The target is a ubiquitin-like domain-containing protein from Eimeriorina: MATDSSSGLSLPPKNGELREKEDAALQGDDLRLTVTLADREPVQIEVKSSTEVGYVKLLLAERLGVEAWRLRLFYHNDGKEVTLIDPMSLCDFKGIRPPTAELQAQVL

The starting binder is a 116-residue nanobody: QLQLVESGGGLVQAGGSLRLSCTASGSVSEMGWFRQGPGKEREFVAYIIIIFESTYYADSVKGRFTISRDNAKNTLYLQMNSLKSEDTAVYYCAAESIRKGFATVWGKGTRVTVSS

This is the structural model for those sequences.
């Protein structure tokens, strides 16, 4: 079994038994998102770590009274801004892990 | 209902180039390319968020692939240069329609095979 020396285990190694256990963990644990916006109070959204970014945008859009396609979600990881794109799951991004994560949103 | 039609896949020798196209049947806010290699999970390749005029690439393709869009034709392109055997995959177009509900739409895929 190969171990990534970076300590980043965002995507587990693929072998039979280990993959099954890691796939079960990636089915989703409770994850509380705190989403910060420039001009209003942060929004808290409870989802699963396996939740797709597009669905998170839908939930946020309904809270904000805007259309989801106007939202960009992002966060900072190791000093670099990383944009979340709709088809990916939250757990696909390094540093977004249960039980909590902080995101930022921009409305255009 | 939004539909995506990919084209441009094929067999190419390592070091070669290929251009994929994806035409959307309706208005979209985001479009991009994902791929799934043999025995692997689908992975991100390149993406464009249209309203923010921003593009994003996976580290494995930066400098070799270029994503672009022709607004008049509602068509997304992926120019793939310096192809490697590890680029062999089915390439899928993905898009988000402009509407209130969540609906990421996927194309049927176009196969790219890079031979040594």
């Amino acid at each position: 079994m190969a171990t990534d020396s970076s300590s980043g285990l965002s995507l587990p190694p693929k072998n039979g038994e280990l993959r099954e256990k890691e796939d079960a963990a990636l089915q989703g644990d409770d994850l509380r998102l705190t989403v910060t916006l420039a001009d209003r109070e942060p929004v808290q959204i409870e989802v699963k770590s396996s939740t797709e970014v597009g669905y998170v945008k839908l939930l946020l859009a309904e809270r904000l009274g805007v259309e989801a396609w106007r939202l960009r979600l992002f966060y900072h990881n190791d000093g670099k801004e990383v944009t979340l794109i709709d088809p990916m799951s939250l757990c696909d991004f390094k540093g977004i892990r249960p039980p909590t994560a902080e995101l930022q949103a921009q409305v255009l | 209902q939004l539909q995506l039609v990919e084209s441009g896949g094929g067999l190419v020798q390592a070091g070669g180039s290929l251009r994929l196209s994806c035409t959307a049947s309706g208005s979209v806010s985001e479009m991009g390319w994902f791929r799934q290699g043999p025995g692997k999970e689908r992975e991100f390749v390149a993406y464009i968020i249209i309203i923010f005029e921003s593009t994003y690439y996976a580290d494995s393709v930066k400098g070799r692939f270029t994503i672009s869009r022709d607004n008049a034709k509602n068509t997304l392109y992926l120019q793939m240069n310096s192809l490697k055997s590890e680029d062999t995959a089915v390439y899928y177009c993905a898009a988000e329609s402009i509407r209130k509900g969540f609906a990421t739409v996927w194309g049927k895929g176009t196969r790219v095979t890079v031979s040594s």

The site on the target combines helical residues G54, Y55, K57 and L58, the stretch from A68 to R72, strand residues K80 and T83, a loop from I85 to M88, and Q106 and L108 at the C-terminus. The starting nanobody has no reliable pose against it. Both chains are numbered sequentially, without an antibody scheme.

Every structure and binding outcome here comes from computation rather than experiment. Each step makes substitutions in the baseline, the best nanobody so far, and is compared with it.

## Step 1: G101A and F102Y

With G101A and F102Y in CDR3, predicted binding is essentially unchanged, and neither is kept. Y102 lies against target G54, Y55 and L58, while A101 only grazes target A68, W69 and D86. These contacts bring no clear advantage.

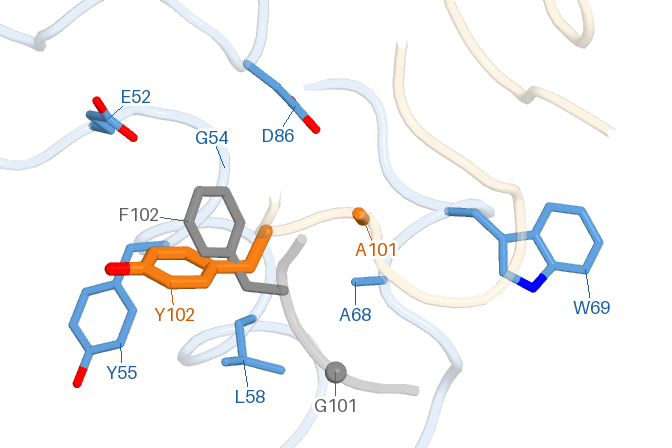
G101A and F102Y, with old side chains gray, new ones orange and target residues, including Y55, L58 and W69, blue. Dashes in these pictures mark polar contacts in a single prediction; the text goes by what most predictions agree on, which may be fewer bonds.

## Step 2: I51V and E96T

Pairing I51V in CDR2 with E96T in CDR3 scores far above the start and becomes the baseline. There is now a defined pose, with V51 against target W69 and L108 and T96 hydrogen-bonded to target D86. Replacing a carboxylate with a hydroxyl beside an aspartate plausibly relieves repulsion, but either substitution could be responsible.

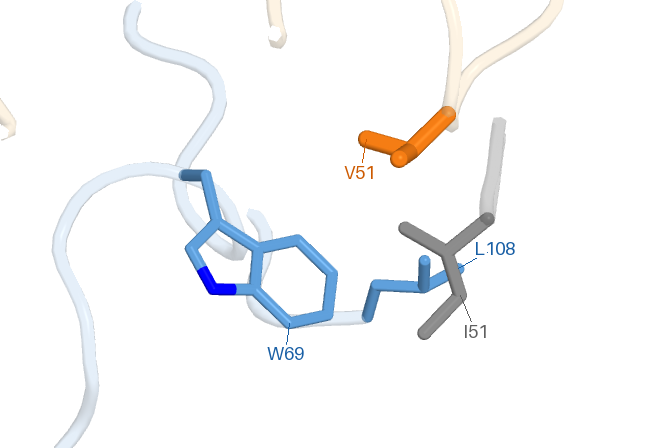
I51V beside target W69 and L108.

## Step 3: Y47V and T104K

Y47V, at the edge of CDR2, and T104K, late in CDR3, together rank far worse. In the baseline, Y47 covers target I85 and P87, and T104 also rests on that proline. The variant cannot be placed reliably. A smaller side chain and a new charge might each disturb this nonpolar patch.

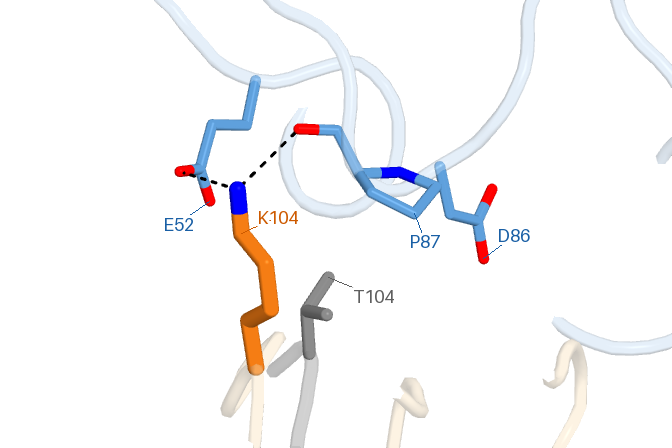
T104K near target D86 and P87.

## Step 4: Y56R

Predicted affinity is much lower with Y56R, on the strand leaving CDR2. The tyrosine both packs against target T83 and hydrogen-bonds to it, whereas arginine merely brushes target V82, T83, M88 and F93. A flexible, charged chain seems a poor replacement for a well-seated ring.

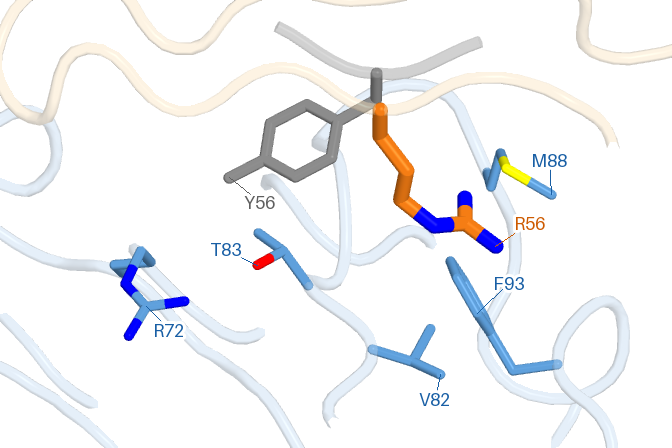
Y56R among target V82, T83, M88 and F93.

## Step 5: Y56E and T96K

Combining Y56E and T96K sharply reduces predicted binding. The original residues hydrogen-bond to target T83 and D86, respectively, and no convincing pose survives their replacement. Lysine might seem a natural partner for the aspartate, but its own effect cannot be separated from that of Y56E.

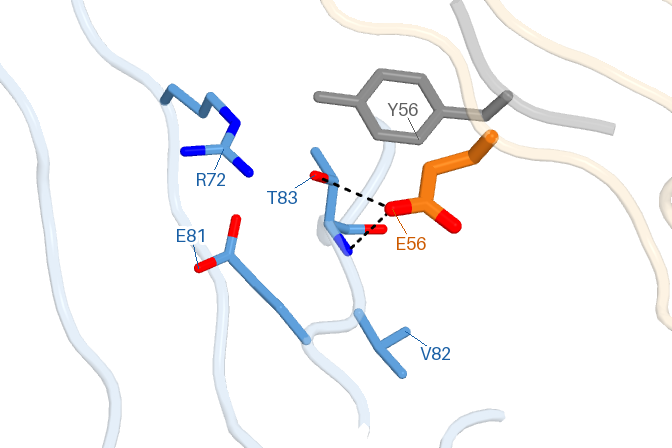
Y56E with target R72, E81, V82 and T83.

## Step 6: Y47F and Y56H

The nanobody carrying Y47F and Y56H is much less likely to bind, by the model. F47 preserves the contacts with target I85 and P87. H56 still touches target T83 but loses the hydrogen bond, which points toward position 56 without clearing Y47F.

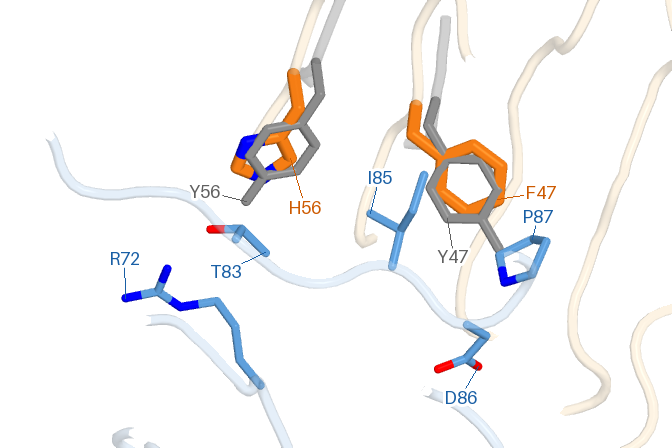
Y47F and Y56H alongside target T83, I85 and P87.

## Step 7: S29I and F52T

S29I in CDR1 with F52T in CDR2 scores far below the baseline. S29 normally meets target W69, and F52 spreads across target R70, L71, R72, Q106 and L108. The variant has no dependable pose. Losing the broad phenyl surface is a likely cause, though added bulk at 29 may contribute.

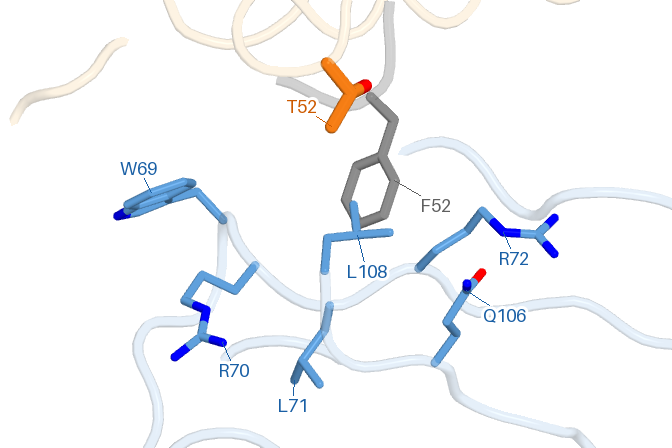
F52T with target R70, L71, R72, Q106 and L108.

## Step 8: S97E and F102Y

Predicted binding improves with S97E and F102Y in CDR3, and both are carried forward. Residue 97 has no consistent target contact before or after, and either ring at 102 lies on target G54, Y55 and L58. The contacts do not explain the gain. F102Y also appeared in step 1, but with another partner and background, so its own effect remains unknown.

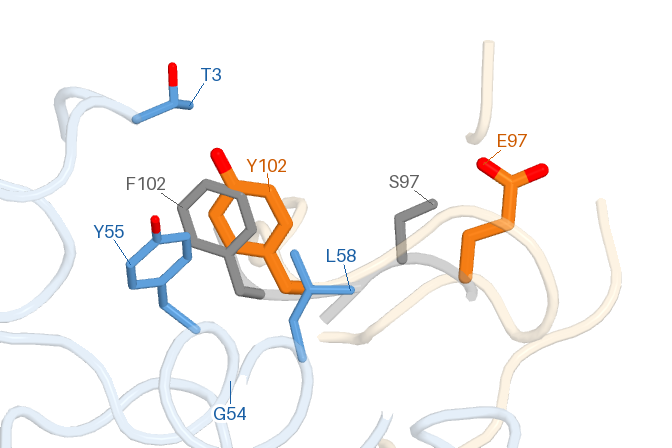
S97E and F102Y, shown with target G54, Y55 and L58.

## Step 9: E30Q

On its own, E30Q in CDR1 ranks worse. The glutamate forms a salt bridge with target K57 and a hydrogen bond to the backbone of target D86, despite sitting near that residue's negative charge. Glutamine removes the repulsion and still hydrogen-bonds to the aspartate, but gives up the salt bridge, which apparently matters more.

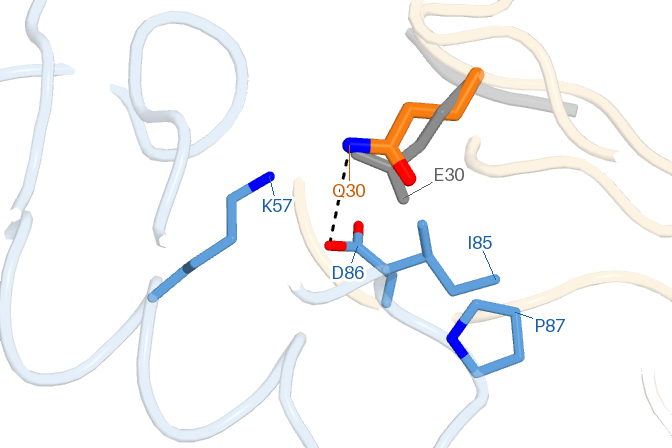
E30Q near target K57 and D86.

## Step 10: I49F

The CDR2 substitution I49F lowers predicted affinity substantially. Isoleucine only skims target R72, T83 and L84, while phenylalanine packs against target T83 and I85. That added contact does not account for the loss, though the ring may be too bulky to fit comfortably.

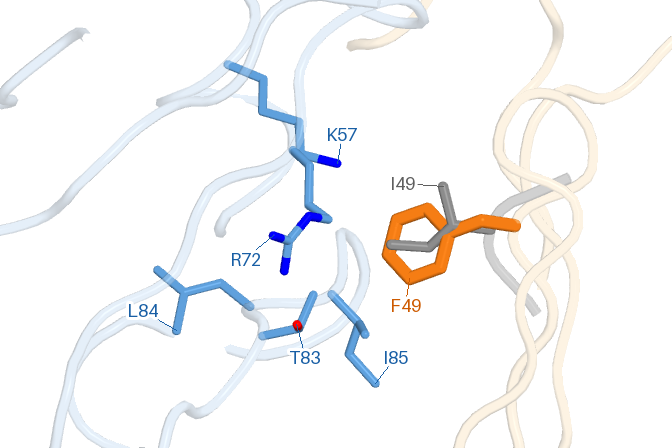
I49F amid target R72, T83, L84 and I85.

## Step 11: I49L

At the same position, I49L scores above the baseline and is kept. Leucine trades the glancing contacts of isoleucine for packing against target R72. Since the two are the same size and phenylalanine fares poorly, shape probably counts for more here than added hydrophobic bulk.

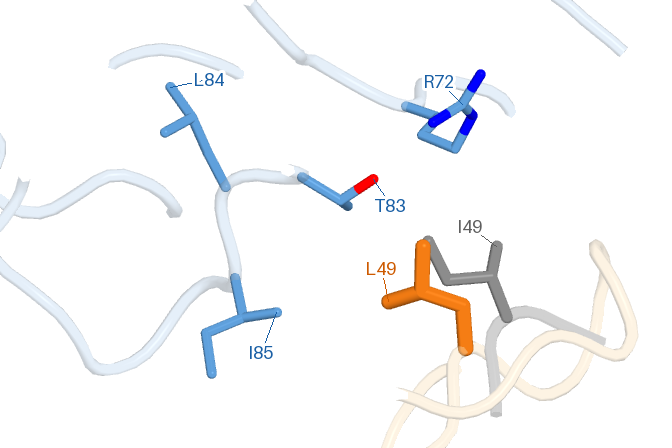
I49L amid target R72, T83, L84 and I85.

## Step 12: F52A

Predicted binding is reduced by F52A. Alanine retains target L108 but no longer reaches target R70, L71, R72 or Q106. The pose shifts, bringing binder R99 onto target W69 and moving binder K62 away from the like charge of target K80. Neither change appears to make up for the missing ring.

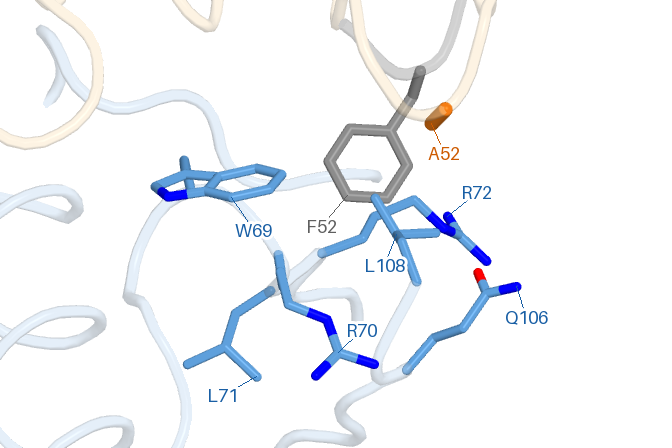
F52A with target W69, R72, Q106 and L108.

## Step 13: Y47S and T96D

Together, Y47S and T96D rank far worse. The baseline's Y47 packing on target I85 and P87 and its T96 hydrogen bond to target D86 give way to an uncertain pose. Serine offers little nonpolar surface, and aspartate would face another acid, so either could be at fault.

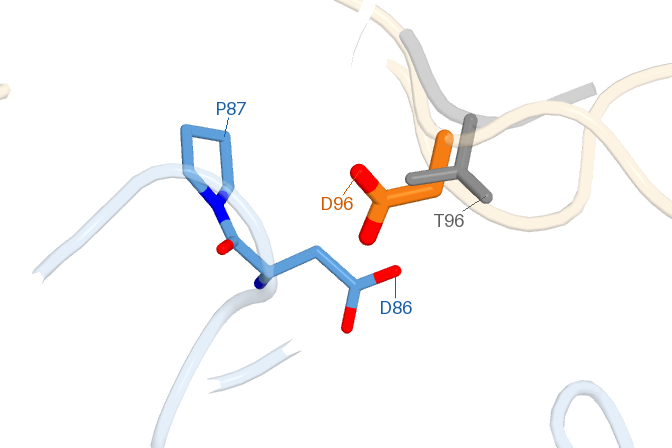
T96D near target D86 and P87, with the variant laid onto the earlier design's pose.

## Step 14: Y47I

By the model, Y47I makes the nanobody less likely to bind. Isoleucine touches target I85 and P87 just as tyrosine does, so the partners alone offer no explanation. A flat ring may cover the proline better than a branched chain.

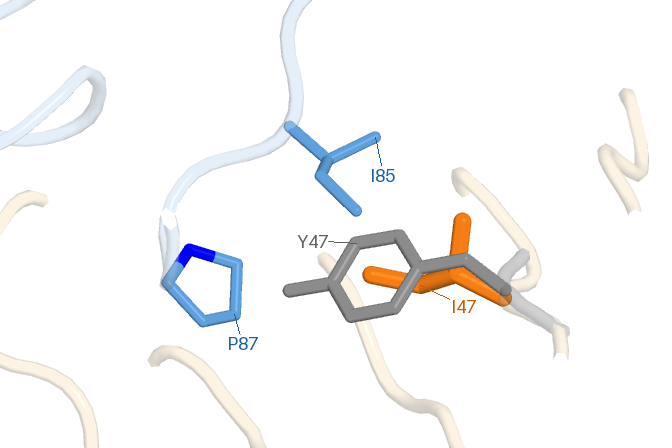
Y47I beside target I85 and P87, with the old binder laid onto the new pose.

## Step 15: F52P

F52P scores far below the baseline. Proline keeps only the contact with target L108. As the pose moves, binder V51 leaves that leucine and binder Y56 loses its hydrogen bond to target T83, although binder K62 also separates from target K80. Proline's backbone constraint may explain why the damage exceeds that from alanine.

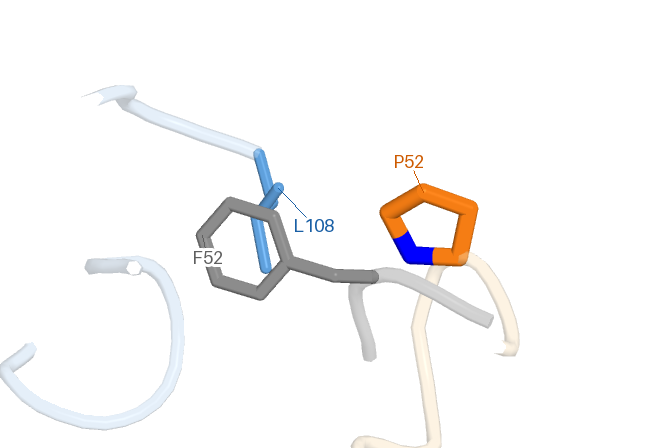
F52P and target L108, with the old binder laid onto the new pose.

## Step 16: F52E and I98M

With F52E and the CDR3 substitution I98M, predicted affinity is far lower. E52 packs against target R72 and forms a salt bridge with it, but loses the ring's other partners. Residue 98 meets target W69 either way. The ion pair probably cannot replace broad packing, though methionine may share the blame.

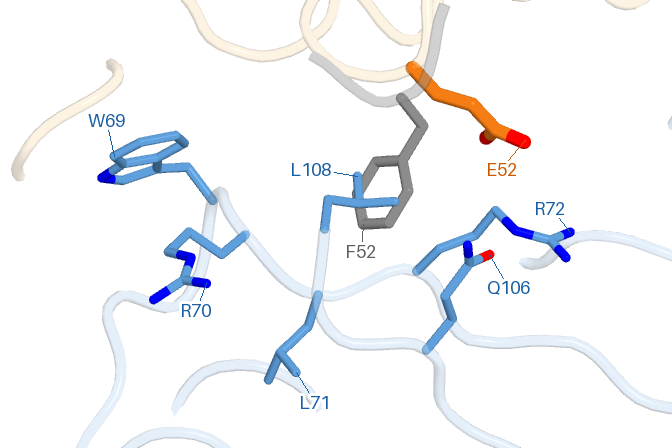
F52E with target R70, L71, R72, Q106 and L108.

## What the target wants

The best design comes from step 11, carries I49L, I51V, E96T, S97E and F102Y, and ranks far better than the start, with a confidently predicted interface: QLQLVESGGGLVQAGGSLRLSCTASGSVSEMGWFRQGPGKEREFVAYILIVFESTYYADSVKGRFTISRDNAKNTLYLQMNSLKSEDTAVYYCAATEIRKGYATVWGKGTRVTVSS

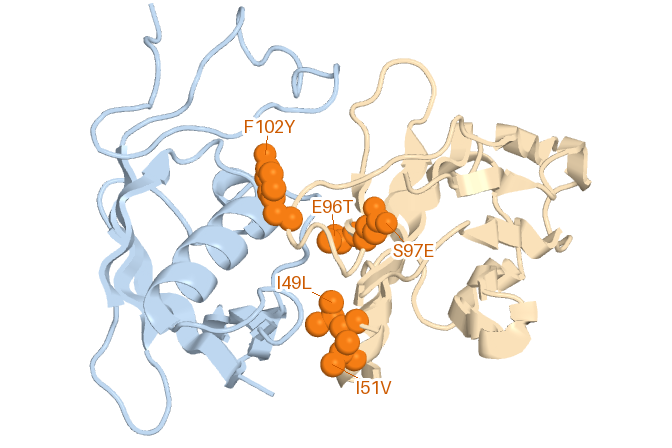
The final complex, with the target pale blue, the binder pale orange and side chains that differ from the start as orange spheres.

The predictions favor three aromatic supports on the binder: F52 across target R70 to R72, Q106 and L108; Y47 over target I85 and P87; and Y56 hydrogen-bonded to target T83. They also favor an acid at binder position 30 for target K57, and leucine at 49 against target R72.

Other preferences rest on paired substitutions: V51 on target W69 and L108 together with the T96 hydroxyl at target D86, and E97 together with Y102, whose ring lies on the target helix. Binder F34, F44 and W106 add nonpolar cover over the target's I85 to M88 loop, but remain untested.

The predictions argue against replacing the three supporting rings with small, aliphatic or charged residues, neutralizing E30, or putting phenylalanine at 49 or proline at 52. Charge of either sign at 96 is also suspect, although no step isolates it.